The target is an NAD(P)H-dependent oxidoreductase from Actinomycetes: MASAGTPMYNFGVPAALKSWIDVLITDPRFDPRHTPVGRPLAGVPLGLVVACGGGYGPGTPRAGWDHATPYLQRIFADLFGADVTLIAAELTAADTDPAMAALRPQAERSRAAALALAEATGTGHATRVPV

The starting design is a 73-residue minibinder: NKFKKQQKKQIKEDKKLVKEFLEIMAKKGVPVEFDDDDDDDGFGFHVKKKGNLLTIDYSNGFQTIYIFIYLRQ

A model of the two together, with the target as the first chain:
Amino acid sequence: MASAGTPMYNFGVPAALKSWIDVLITDPRFDPRHTPVGRPLAGVPLGLVVACGGGYGPGTPRAGWDHATPYLQRIFADLFGADVTLIAAELTAADTDPAMAALRPQAERSRAAALALAEATGTGHATRVPV
Amino acid sequence: NKFKKQQKKQIKEDKKLVKEFLEIMAKKGVPVEFDDDDDDDGFGFHVKKKGNLLTIDYSNGFQTIYIFIYLRQ
């Protein structure tokens, strides 16, 4: 059955996380329609680390199909004001799924970029976290 | 069912990769922690707080996402 659901494409955040965020934004301190004091994470360092079996970034067959990462960035960075860093590795199933064997070079490039960014992020965040 | 078993295996592998990224960051002095609790099948959504670190993670069989937030005191 190819019916719509939550999510219709199963590429968004799980319903429980979305519900938790929805409850948060009913609190006036988190509601962006209230004054700037409603940005509870302003200036707070936030890491968003993602591993995807498939690929959704530019140059992949499903470019733009990932709705979870843009949603999380919208909520935490734009609404809550956090300083979000995205570290993403895609095509992680390429090493184990024979149907994805042709994508292994892309998967390795994605992993290498994520490792480099994790290293840079660790350096940058180490000077910013609370003591 | 076999599809669900395959998803659980992929979740385990993706969590291992995320743990590698977090360990790299921890070596640079970032206070991150990954609590690998295998009791929950790897599916679902978890929120944990330890001191000033708020950690949110979930897996849906296609993605594993780990969010760490350094709250102020």
């Amino acid at each position: 059955m190819a019916s719509a659901g939550t999510p219709m494409y199963n590429f968004g955040v799980p319903a429980a996380l979305k519900s938790w965020i929805d409850v948060l934004i009913t609190d006036p301190r988190f509601d962006p329609r209230h004054t700037p004091v409603g940005r509870p994470l302003a200036g707070v360092p936030l890491g968003l680390v993602v591993a995807c079996g498939g690929g959704y970034g530019p140059g992949t067959p499903r470019a733009g199909w990932d709705h979870a990462t843009p949603y999380l960035q919208r909520i935490f960075a734009d609404l809550f004001g956090a300083d979000v860093t995205l570290i993403a590795a895609e095509l992680t199933a390429a090493d184990t799924d024979p149907a994805m064997a042709a994508l292994r070079p892309q998967a390795e490039r994605s992993r290498a970029a994520a490792l480099a960014l994790a290293e840079a992020t660790g350096t940058g965040h180490a000077t910013r976290v609370p003591v | 069912n076999k599809f669900k078993k395959q998803q659980k295996k992929q979740i385990k592998e993706d969590k291992k990769l995320v743990k590698e990224f977090l360990e790299i960051m921890a070596k640079k002095g970032v206070p991150v922690e990954f609590d690998d609790d295998d009791d929950d099948d790897g599916f679902g959504f978890h929120v944990k707080k330890k001191g000033n670190l708020l950690t949110i993670d979930y897996s849906n069989g296609f993605q594993t996402i780990y969010i760490f937030i350094y709250l102020r005191q």

The site centers on a target strand running from Pro45 to Cys52, with which the binder's third strand pairs through backbone hydrogen bonds. On one side, the binder's helix lies against the target helix bearing Arg111, Leu115 and Glu119 and reaches the loop around Thr92. On the other, the binder's sheet covers target Leu17, Trp20 and Leu72. Every structure and every effect on binding described here is a computational prediction, not a measurement.

The first round makes F68W in the binder's third strand, and predicted affinity is essentially unchanged. Phe68 rests against target Gly47, Val49 and His125, whereas tryptophan lies over Pro45, Leu46 and Gly47. The backbone hydrogen bond to Gly47 survives, so the larger ring seems merely to trade one surface for another. The starting design remains the current lead.

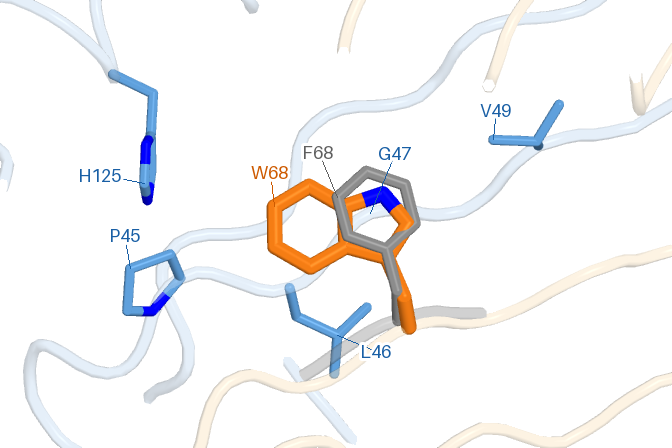
F68W near target Pro45, Gly47, Val49 and His125, with the old side chain gray, the new one orange and target residues blue. The close-ups each come from a single predicted structure, whose polar contacts are dashed; some don't hold up in repeat predictions, and the text doesn't count them.

With E13K, in the binder's helix, predicted affinity is higher. Glutamate has no steady partner, but lysine forms a salt bridge with target Asp95 and a hydrogen bond to the backbone of Thr92. Replacing a like charge near Asp95 with an opposite one probably explains the gain, which comes although binder Lys28 loses its salt bridge to target Glu119. This variant becomes the current lead.

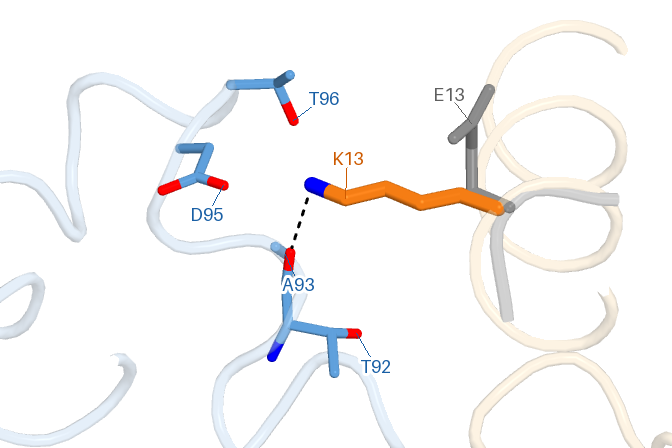
E13K beside target Thr92, Asp95 and Thr96.

I24V, farther along the helix, has a neutral predicted effect. Valine covers target Ala118 and Glu119 just as isoleucine does, suggesting that the extra carbon adds little. Ile24 stays.

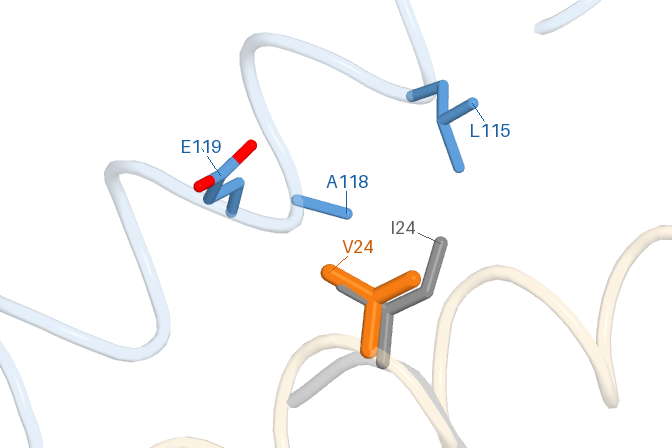
I24V with target Leu115, Ala118 and Glu119.

The next round combines E20T+T64N, and the predicted effect is negative. Binder Glu20 forms a salt bridge with target Arg111, while the short, uncharged threonine only grazes Leu115. In the third strand, Asn64 keeps the backbone bond to target Ala51. The lost charge pair is a plausible cause, but the two mutations cannot be separated, and both are dropped.

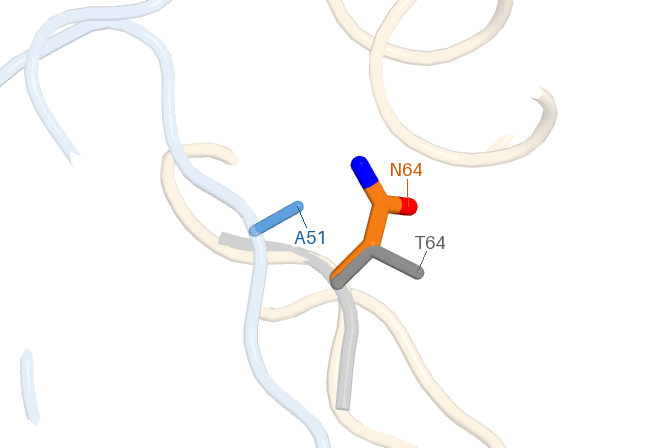
T64N next to target Ala51.

I56Y, in the second strand, leaves predicted affinity about level. Isoleucine touches target Trp20, and tyrosine reaches Leu17 as well. Binder Phe45 loses both of those partners, however, so the new ring may only displace a neighbor. The current lead stands.

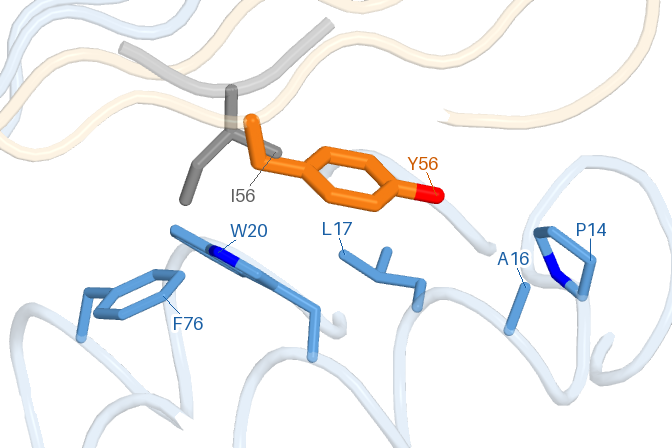
I56Y near target Leu17, Trp20 and Phe76.

For D14N the predicted effect is positive. Both side chains sit against target Ala51 and hydrogen-bond to Thr92. A neutral amide is generally cheaper to bury than a carboxylate, which may matter beside a nonpolar alanine. Binder Lys13 also settles against target Thr92, and binder Lys28 regains its salt bridge. Asn14 joins Lys13 in the current lead.

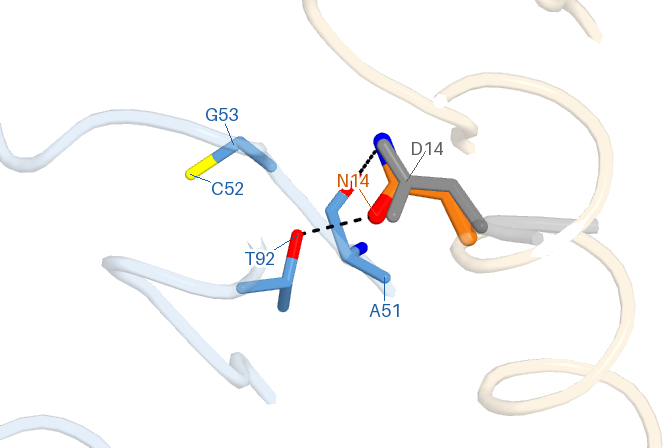
D14N among target Ala51, Cys52, Gly53 and Thr92.

Q73R, at the binder's C-terminus, makes no appreciable difference to predicted affinity. Glutamine only brushes target Arg29, and arginine finds no lasting partner. The position appears peripheral, and Gln73 is retained.

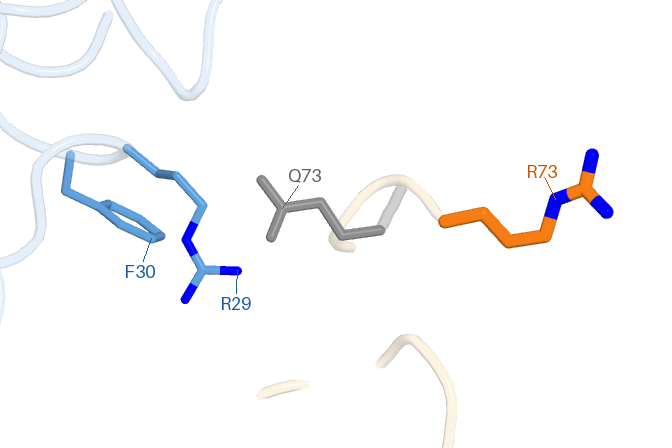
Q73R near target Arg29 and Phe30.

Predicted affinity is lower with T64I. The backbone bond to target Ala51 persists, so the contacts do not explain the loss. Isoleucine shares threonine's branched shape but is larger and lacks the hydroxyl, and either difference could matter. Thr64 remains.

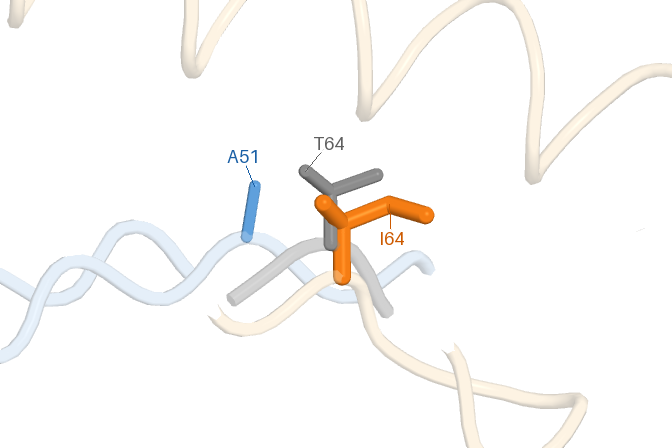
T64I next to target Ala51.

In the first strand, F45Y has little predicted effect. Phenylalanine lies against target Ala16, Leu17 and Trp20, while tyrosine keeps Ala16 and exchanges the other two for Ser19. The hydroxyl may draw the ring toward more polar surroundings. The mutation is not kept.

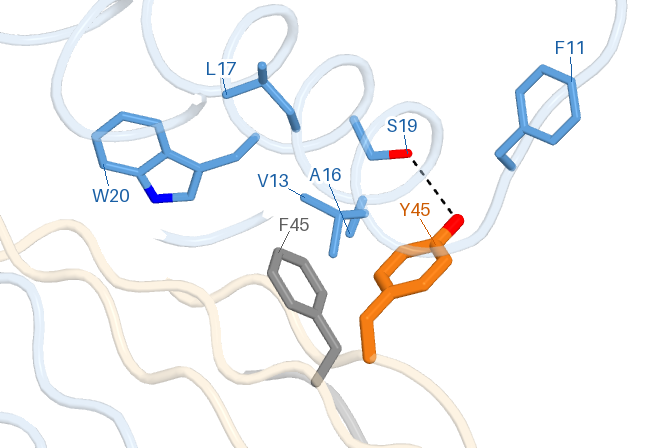
F45Y with target Ala16, Leu17, Ser19 and Trp20.

The pair N14Y+E20F gives much lower predicted affinity. The variant cannot be placed on the target with confidence, so its contacts are unknown. Large rings replace Asn14, which fits against target Ala51 and Thr92, and Glu20, which pairs with target Arg111. Crowding, lost polar bonds or both could be responsible, and the pair is discarded.

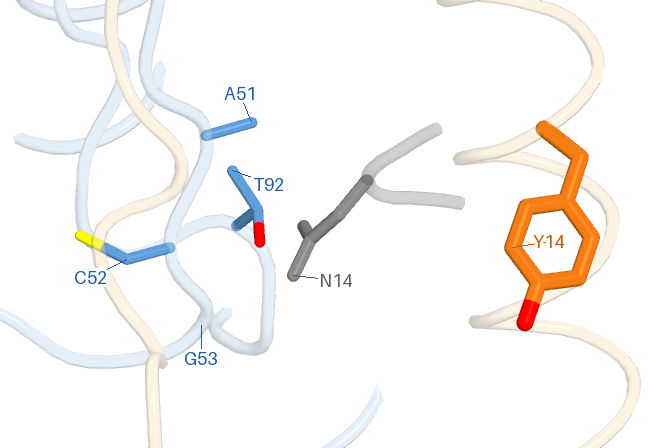
N14Y, with the variant laid onto the earlier design's pose, beside target Ala51, Gly53 and Thr92.

Y58M, in the second strand, scarcely moves predicted affinity. Tyrosine touches target Pro14, and methionine holds no steady contact. That ring contact may be worth little, or new contacts from the binder's tail to target Phe30 and Ala42 may offset its loss. Tyr58 stays.

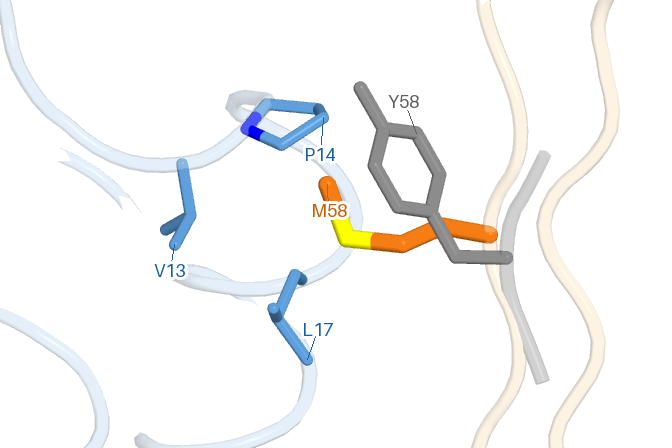
Y58M near target Val13, Pro14 and Leu17.

F62L+F68L has a positive predicted effect. In the loop before the third strand, Leu62 keeps the backbone bond to target Gly53 and adds a contact with Phe11 that phenylalanine lacks. Leu68 keeps the backbone bond to target Gly47 but gives up the ring's packing against Gly47 and His125. Binder Tyr58 gains target Leu17, while binder Met25 and Ile67 lose some packing. A better fit at Phe11 is one possible explanation, though neither leucine is tested alone. Both enter the current lead.

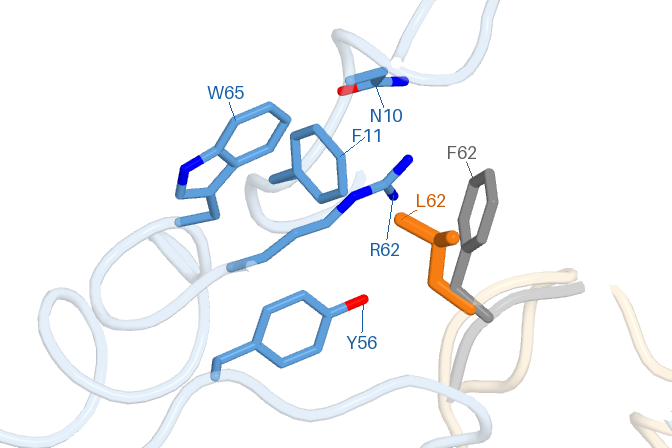
F62L with target Asn10, Phe11 and Tyr56.

With F21Q+K28N, both in the helix, predicted affinity holds roughly steady. Phe21 fills a nonpolar pocket of target Val49, Ile87, Ala89, Ala114 and Leu115. Glutamine retains only Val49 but hydrogen-bonds to the backbone of Val50. Asn28 trades lysine's salt bridge with target Glu119 for a hydrogen bond to Thr123, and binder Lys27 takes over the bridge. These substitute bonds may compensate for the lost packing. Neither mutation is adopted.

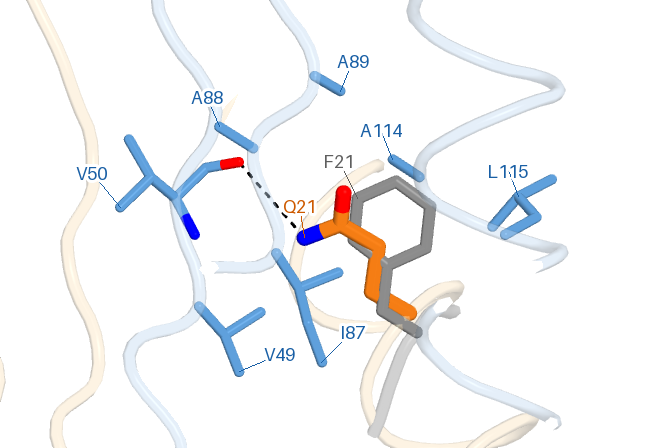
F21Q among target Val49, Val50, Ile87 and Leu115.

The predicted effect of V47I, in the first strand, is negligible. Both residues lean on target Trp20, and the added carbon finds no further partner. Val47 is kept.

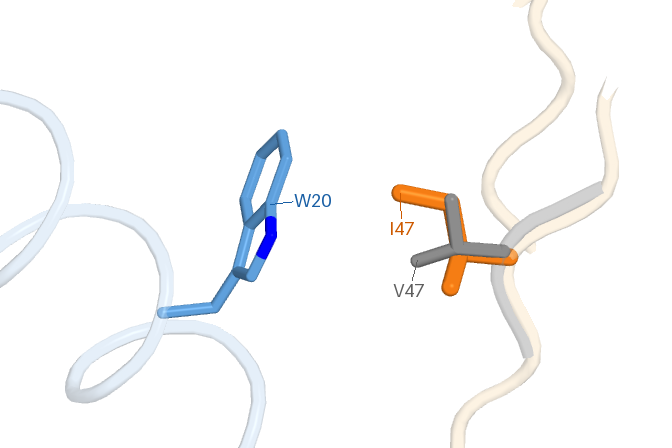
V47I against target Trp20.

Under F21H+Y70I, predicted affinity is far lower. His21 stays in the pocket but loses target Ile87 and Ala89 while gaining Ala118. Ile70 preserves the backbone bond to target Pro45, yet exchanges tyrosine's packing on Pro45 and Val129 for His125. Since glutamine is tolerated at position 21 in another pairing, polarity alone is an unconvincing cause. The loss of Tyr70 may matter, but it is not isolated, and the current lead is unchanged.

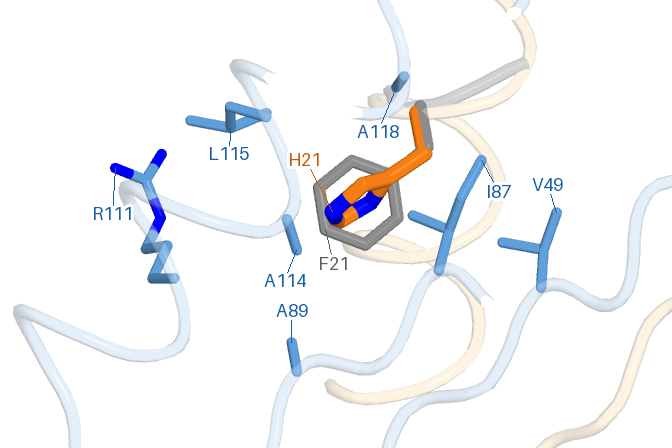
F21H among target Val49, Ile87, Ala89, Leu115 and Ala118.

L17D+F21W comes out about even in predicted affinity. Binder Leu17 packs against target Ala51 and Arg111, whereas aspartate just skims Thr92. Trp21 keeps all the pocket contacts except target Leu115, and binder Lys13 loses its hold on target Thr92 and Thr96. The pocket evidently accommodates a larger ring, though opposing effects could be hidden here. Both mutations are set aside.

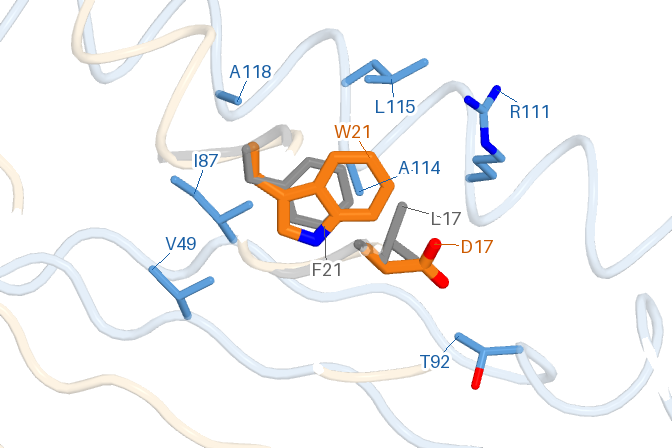
L17D+F21W with target Val49, Ile87, Thr92 and Arg111.

V30I, in the loop after the helix, yields no clear change in predicted affinity. Isoleucine keeps valine's contacts with target Gly122, His125 and Ala126 and adds Val129, apparently to little benefit. Val30 remains.

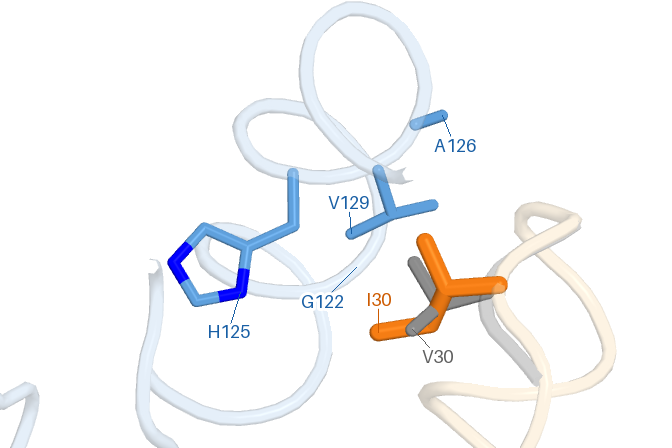
V30I with target Gly122, His125, Ala126 and Val129.

The best design overall carries E13K+D14N+F62L+F68L, with a confidently modelled interface and far higher predicted affinity than the start: NKFKKQQKKQIKKNKKLVKEFLEIMAKKGVPVEFDDDDDDDGFGFHVKKKGNLLTIDYSNGLQTIYILIYLRQ

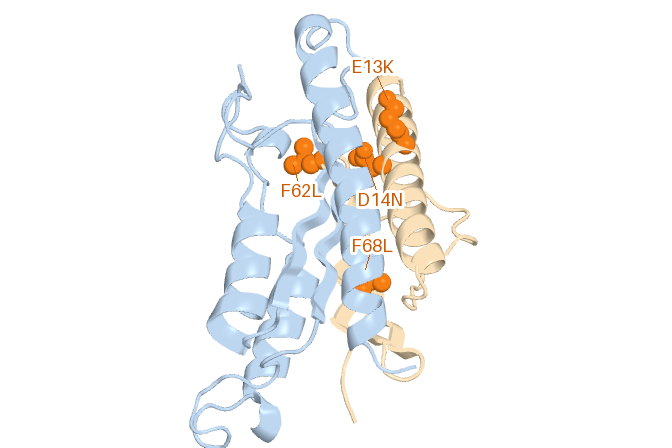
The final complex, with the target pale blue, the binder pale orange and side chains that differ from the start as orange spheres.

The predictions favor a binder that pairs its backbone with target Pro45, Gly47, Val49, Ala51 and Gly53, using positions 70, 68, 66, 64 and 62. Along that stretch they favor threonine at 64 and leucines, taken together, at 62 and 68. Binder Ile65, Ile67 and Ile69, never varied, supply nonpolar cover for target Leu46, Val50, Leu72 and Phe76.

On the helix, the predictions favor a positive charge at 13, facing target Asp95, and a small neutral hydrogen-bonding residue at 14, beside target Thr92. Glu20, opposite target Arg111, and Tyr70, over target Pro45 and Val129, seem worth preserving, although the evidence comes only from paired mutations. Phe21 fills the pocket by target Val49, with some room for alternatives, and binder positions 45, 47 and 56 provide hydrophobic side chains for target Trp20.

The changes to avoid, by these predictions, are isoleucine at 64 and the pairs E20T+T64N, N14Y+E20F and F21H+Y70I. Simply enlarging side chains at 30, 45, 47, 56 or 68 brings no predicted gain.